Side-chain recognition between a nanobody and a K Homology domain-containing protein

The target was a K Homology domain-containing protein from Bacteroidota, and the binder was a nanobody. Every structure and every effect on binding described here came from computational prediction, not from measurement.

Target sequence: MKQSEIKVNIIGGHLDIFLSHRQDEIDSKIIKSDEILIHGNPEGLKSLAKLLIQIADLNQEKTDAKSLPLGAREHLHLIPNIELSKSSIEVIIGRLDAKGTGDFYDRFIPREL

Starting nanobody: QVQLVESGGGMVQPGGSLRLSCAASGFTFRYASMSWVRRAPGKGPEWVSTIHSHSGFTDYADSVKGRFTISRDNAKNTLYLQMNSLKPEDTALYYCAKGNWLMSVQIEYWGQGTQVTVSS

In silico complex, binder last:
Amino acid sequence: MKQSEIKVNIIGGHLDIFLSHRQDEIDSKIIKSDEILIHGNPEGLKSLAKLLIQIADLNQEKTDAKSLPLGAREHLHLIPNIELSKSSIEVIIGRLDAKGTGDFYDRFIPREL
Amino acid sequence: QVQLVESGGGMVQPGGSLRLSCAASGFTFRYASMSWVRRAPGKGPEWVSTIHSHSGFTDYADSVKGRFTISRDNAKNTLYLQMNSLKPEDTALYYCAKGNWLMSVQIEYWGQGTQVTVSS
Repeated sequence: MKQSEIKVNIIGGHLDIFLSHRQDEIDSKIIKSDEILIHGNPEGLKSLAKLLIQIADLNQEKTDAKSLPLGAREHLHLIPNIELSKSSIEVIIGRLDAKGTGDFYDRFIPREL
Repeated sequence: QVQLVESGGGMVQPGGSLRLSCAASGFTFRYASMSWVRRAPGKGPEWVSTIHSHSGFTDYADSVKGRFTISRDNAKNTLYLQMNSLKPEDTALYYCAKGNWLMSVQIEYWGQGTQVTVSS
């Protein structure tokens, strides 16, 4: 089975992506927030940008049905100590729109103005 | 060498339940996104559900949401699909599918499939 035209060759430079579970105390109340921090040197950030553009440009409708079935969405994995720093978490970058229908995930709630 | 072996299919009446299993070998299971894909008579492959590596993010086709639950046991290298409230429209050959560990949900390997038949 052959991969699609998207190639995750090598994230160049340094890319460090991690989840921060912060807790703050304001007026004796615990406030919890989660943040994803995307850090990189210039080459790392540029290589990530190229990958994002490739995912955005993928024509899911033209991808072979055996590789991407109806209803599926293209996703890519960036793995700690492979594409990402050892300090990173695993990252999944993917499409919101399903092949065939264009539907987003039911969990998706658009932002308000 | 990658091997995916599905089991747990069978005949069931509408409203019934089945639990599919997929035994995986030949790759580092916990690094792979795993999917269930089905093929109904006369139709092409249809995506059913995906469970992502590590995080356990799960996604479902709208037609099965609320009725099917995908899960994995990384210690046993096994993928599961719990199917509840089965309908005749769920009749299909169900495949366990492995995506590329560095790449997308795009299916790299398929099992041989297990038949699910829902009829009164």

Numbering is sequential along each chain, and residues belong to the nanobody unless marked as the target's.

The starting design laid CDR3 along a loop and strand of the target. V105 and I107 formed backbone hydrogen bonds with target H75 and S67, respectively, while S104 and Q106 hydrogen-bonded to target E74. Framework residues V37 and W47 rested against target P69. In CDR2, H52 lay against target H75 and I92, H54 met target E90, and D59 engaged target Y105 and R107. Each variant was made from and compared with the reference, the best design up to that point.

1. Q106N lowered predicted affinity. The CDR3 glutamine had hydrogen-bonded to target E74 and the backbone of target S4, whereas the variant could not be placed reliably. Asparagine keeps the amide but is one methylene shorter, which suggests that reach mattered.

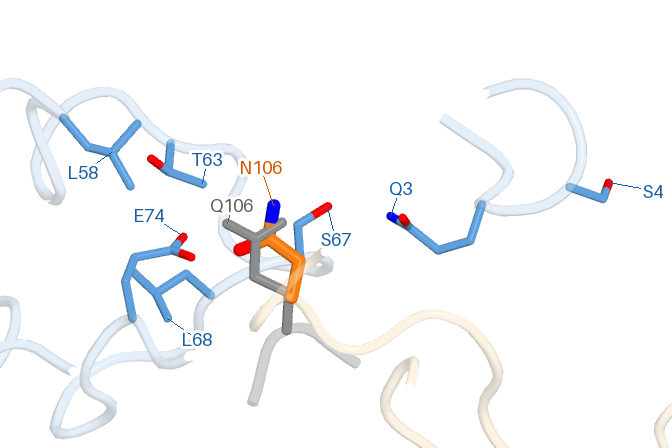
Q106N near target S4, S67 and E74, with the old side chain in gray, the new one in orange and target residues in blue. Here and below, any dashes link polar atoms that lie close in one sampled model; the text follows the consensus of the predictions, so the two can differ.

2. With H52Y/H54L, predicted affinity was higher, and this variant became the reference. Y52 still lay against target strand residues H75 and I92, and added a hydrogen bond to the former. L54 stayed against target E90 and gained a backbone hydrogen bond to it, while V105 came into contact with target E74. The added bonds may have helped, but neither mutation could be credited separately.

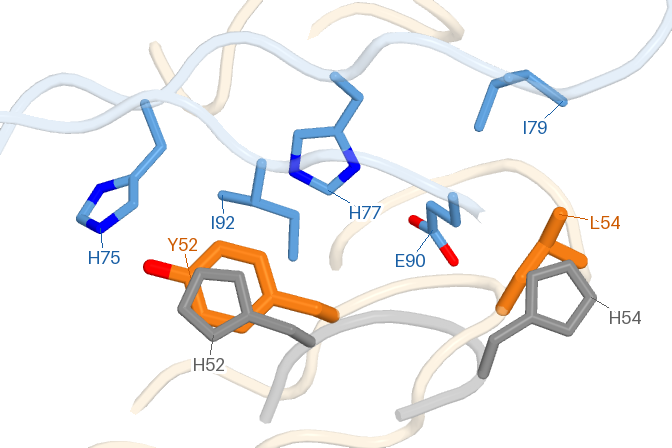
H52Y/H54L with target H75, H77, E90 and I92.

3. Y52S left predicted affinity about the same, and Y52 was retained. Serine only grazed target H77 and I92, giving up the tyrosine's hydrogen bond to target H75. S53 also lost its bond to target H77, although V105 gained contact with that residue. The aromatic ring therefore appeared dispensable in this setting.

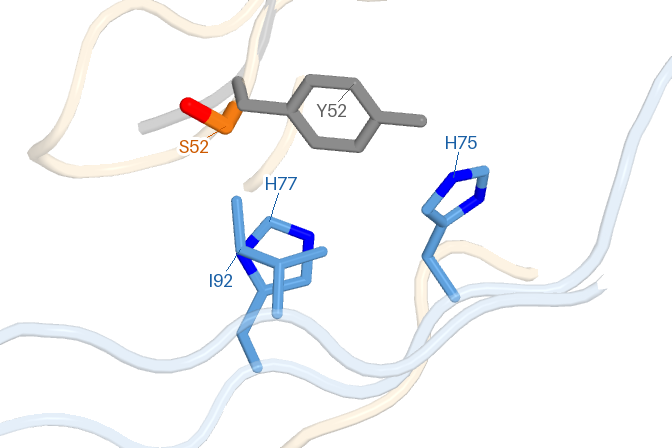
Y52S beside target H75, H77 and I92.

4. F57Y raised predicted affinity and was carried forward. Neither ring at this CDR2 position made a persistent contact with the target, and a salt bridge between K65 and target D106 disappeared. The mutation added a polar hydroxyl, but the contacts did not explain the gain.

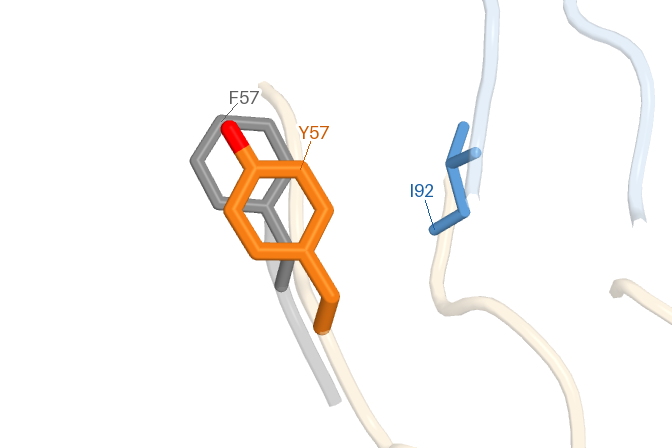
F57Y shown with target I92.

5. Predicted affinity was lower for D59L. Leucine remained against the loop residue Y105 of the target but could not reproduce the aspartate's hydrogen bond to it, a plausible cause of the decline. The bond from S53 to target H77 and the contact of V105 with target E74 were also lost, while the salt bridge from K65 to target D106 returned.

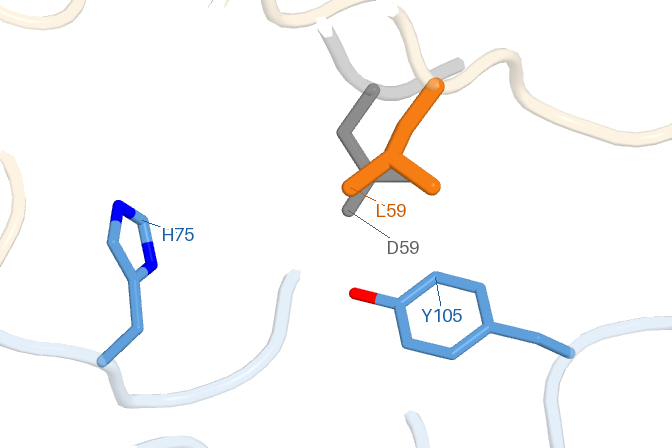
D59L near target H75 and Y105.

6. Q106G gave much lower predicted affinity. Glutamine had fitted against target S67 and E74 and hydrogen-bonded to the latter; glycine offered only a backbone bond to that glutamate. Y52 and D59 also lost their hydrogen bonds, although Y57 and K65 gained polar contacts. Removing the side chain probably left a gap and made CDR3 more flexible.

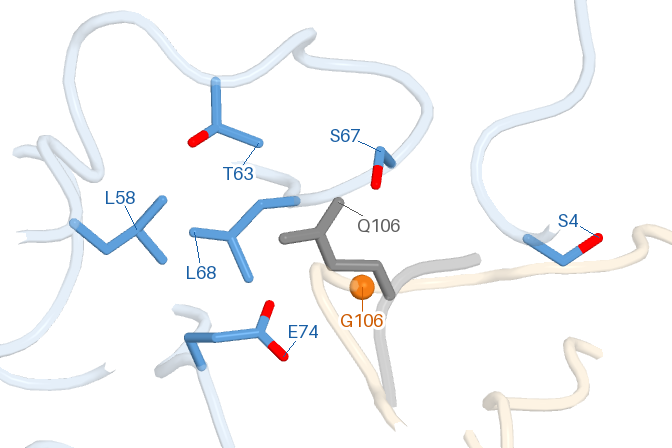
Q106G among target S67, L68 and E74.

7. S33D, in CDR1, lowered predicted affinity sharply. The serine had only brushed target H77, and no dependable binding arrangement emerged with aspartate. So light a contact did not explain the loss, though a larger, charged group may have been hard to accommodate so near the target strand.

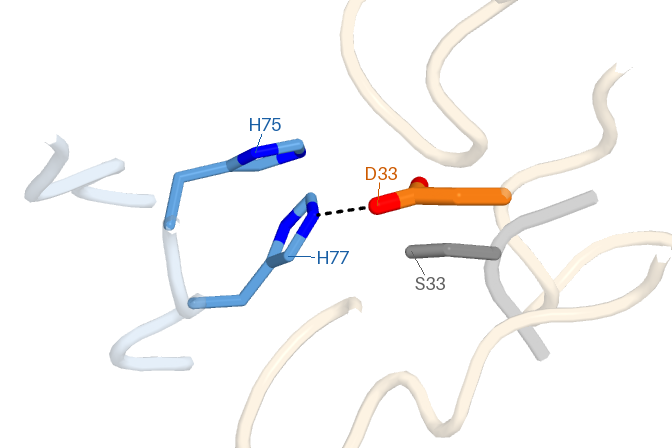
S33D with target H75 and H77.

8. For Q106Y/I107S, predicted affinity was far lower. In the reference, Q106 bonded to target E74, and I107 lay against target P69 while pairing its backbone with target S67. The variant's position on the target was uncertain. A bulky ring in place of the amide, the loss of nonpolar surface next to it, or both could have been responsible.

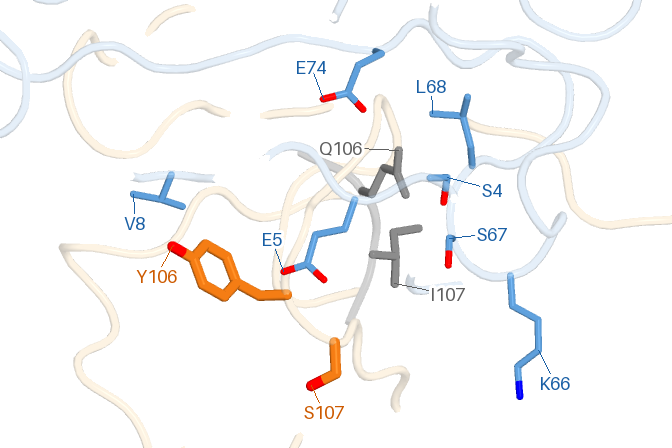
Q106Y/I107S laid onto the earlier design's pose, with target K66, S67, L68 and E74.

9. S104R/Q106I produced a large fall in predicted affinity. S104 had sat lightly against target E74, H75 and L76, where arginine would need much more room, and isoleucine could not supply the side-chain hydrogen bond of Q106. These remained possible causes only, since the variant's modelled contacts were unreliable and neither mutation was examined alone.

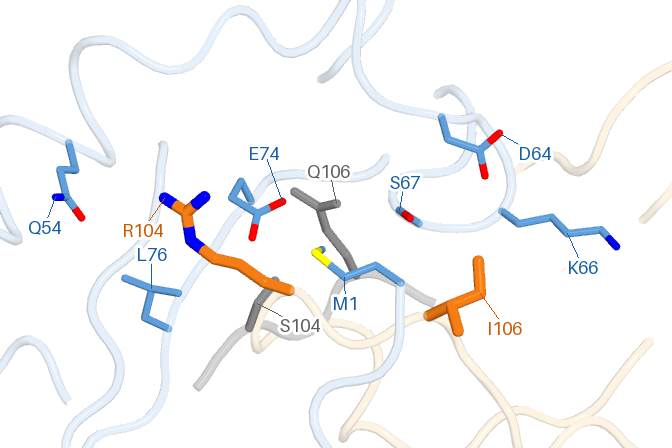
S104R/Q106I near target Q54, S67, E74 and L76.

10. I107T left predicted affinity far below that of the reference, with no well-defined complex. Threonine is branched like isoleucine and could in principle keep the backbone bond to target S67, but it is smaller and more polar. The result suggested that nonpolar contact with the ring of target P69 helped secure this end of CDR3.

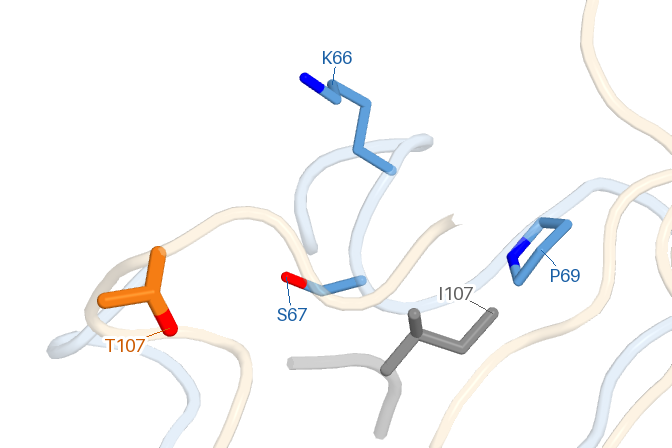
I107T laid onto the earlier design's pose, beside target K66, S67 and P69.

11. Predicted affinity was much lower with D59T. Aspartate had both touched and hydrogen-bonded to target Y105, whereas the threonine variant could not be positioned with confidence. Together with D59L, this pointed to a preference for the carboxylate, which neither a hydrocarbon nor a short hydroxyl-bearing side chain replaced.

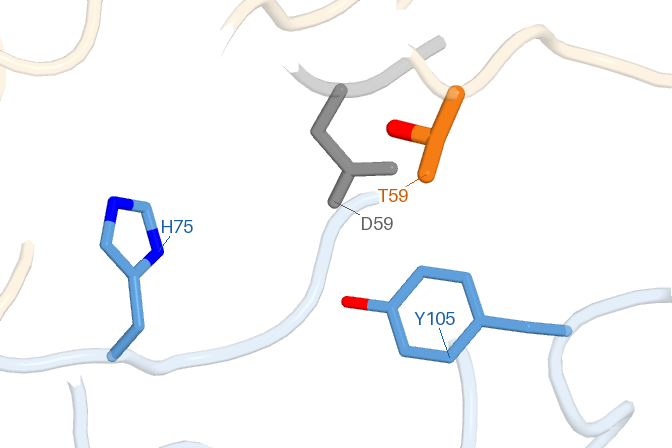
D59T beside target H75 and Y105.

12. Y52E greatly lowered predicted affinity. Tyrosine had covered target H75, H77 and I92; with glutamate, the binding geometry was unresolved. Because serine had been tolerated, loss of the ring was an unlikely explanation. More probably, a negative charge was unfavorable beside the nonpolar target I92 and near the acidic target E90.

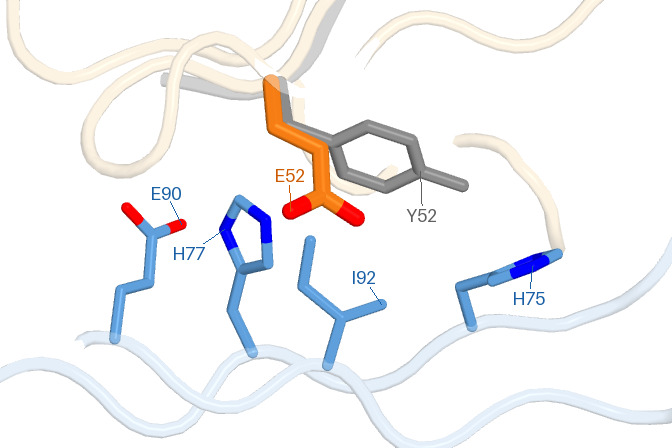
Y52E laid onto the earlier design's pose, with target H75, H77, E90 and I92.

13. M103F gave much higher predicted affinity and joined the reference. Methionine had contacted target V8 and L76. Phenylalanine kept the latter contact and reached target E74 and the target helix at Q54 and I55, suggesting that a rigid, nonpolar ring fitted well between helix and strand. In CDR1, F27 now touched target E5 and T28 hydrogen-bonded to its backbone, while Y52 in CDR2 lost its bond to target H75. Part of the gain may thus have come from a wider adjustment of the interface.

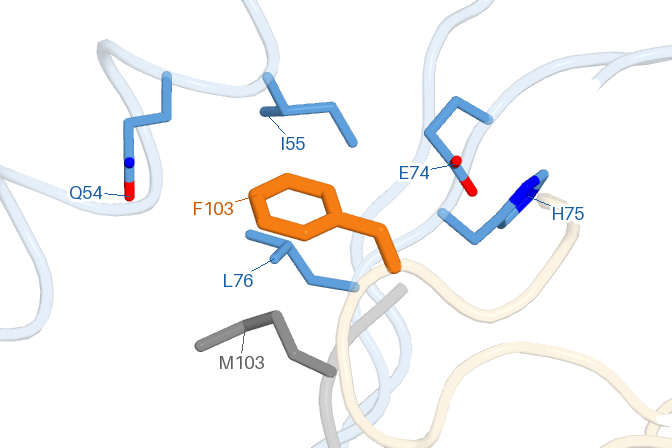
M103F with the old binder laid onto the new pose, among target Q54, I55, E74 and L76.

14. With L102Y, predicted affinity dropped steeply. Leucine had nestled among target I10, L51 and L76 and formed a backbone hydrogen bond with target H77. Tyrosine made only glancing contacts, and the CDR1 interactions with target E5 vanished. Hydrogen bonds gained by Y52 and S104 did not compensate. The aliphatic cluster was probably a poor match for a longer ring with a polar tip.

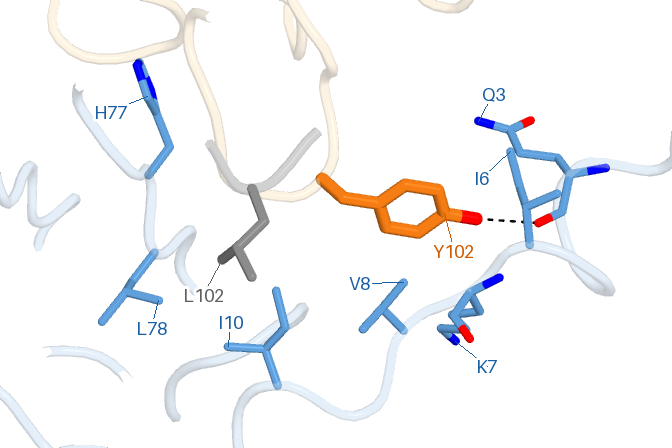
L102Y near target Q3, V8, I10 and H77.

15. F103W had lower predicted affinity than the reference. Tryptophan met the same target residues as phenylalanine, namely Q54, I55, E74 and L76, so the contacts alone did not account for the difference. The larger indole may have fitted the space less comfortably.

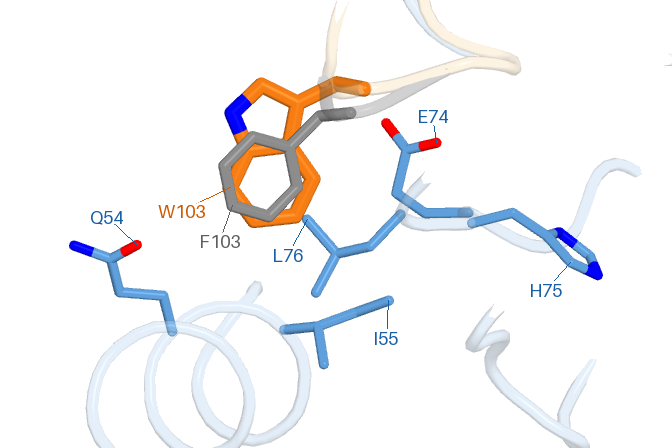
F103W among target Q54, I55, E74 and L76.

16. S53D/I107W resulted in far lower predicted affinity, and the modelled complex was too uncertain to interpret. S53 had hydrogen-bonded to target E90, which aspartate would be expected to repel. Tryptophan may also have crowded the target loop at S67 and P69, where I107 had fitted. The two effects could not be separated.

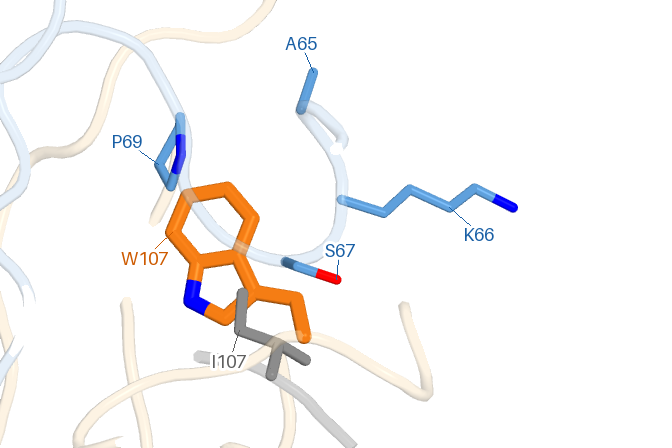
I107W beside target A65, K66, S67 and P69.

The best design of the series carried H52Y/H54L/F57Y/M103F. Its predicted affinity was much higher than that of the starting nanobody, and its interface was modelled with confidence.

Final nanobody: QVQLVESGGGMVQPGGSLRLSCAASGFTFRYASMSWVRRAPGKGPEWVSTIYSLSGYTDYADSVKGRFTISRDNAKNTLYLQMNSLKPEDTALYYCAKGNWLFSVQIEYWGQGTQVTVSS

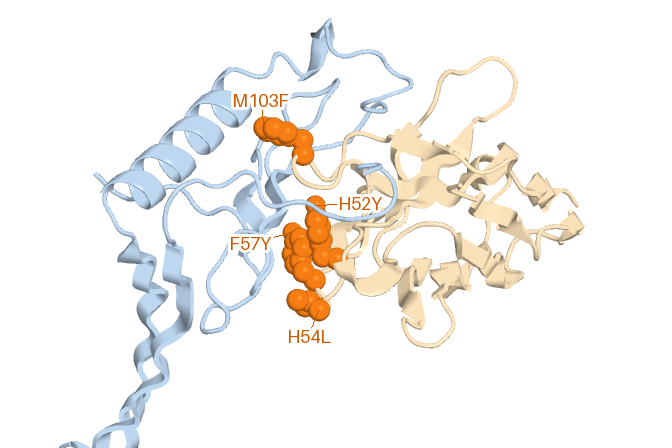
The whole final complex, with the target in pale blue, the binder in pale orange and side chains that differ from the start as orange spheres.

Against this target, the predictions favored an interface centered on CDR3, with closely matched side chains. Leucine at 102 occupied an aliphatic cluster, phenylalanine at 103 lay between helix and strand, glutamine at 106 bonded to target S67 and E74, and isoleucine at 107 met target P69. Backbone hydrogen bonds to target S67, H75 and H77 accompanied these contacts, and framework residues surrounded the target loop at P69.

In CDR2, the predictions favored aspartate at 59 for target Y105 and tyrosine at 57, which touched target I92 in the final complex. With leucine at 54, either tyrosine or serine served at 52. They disfavored negative charge at 33 or 52, tyrosine at 102, tryptophan at 103, a shortened side chain at 106, a small polar residue at 107 and loss of the carboxylate at 59.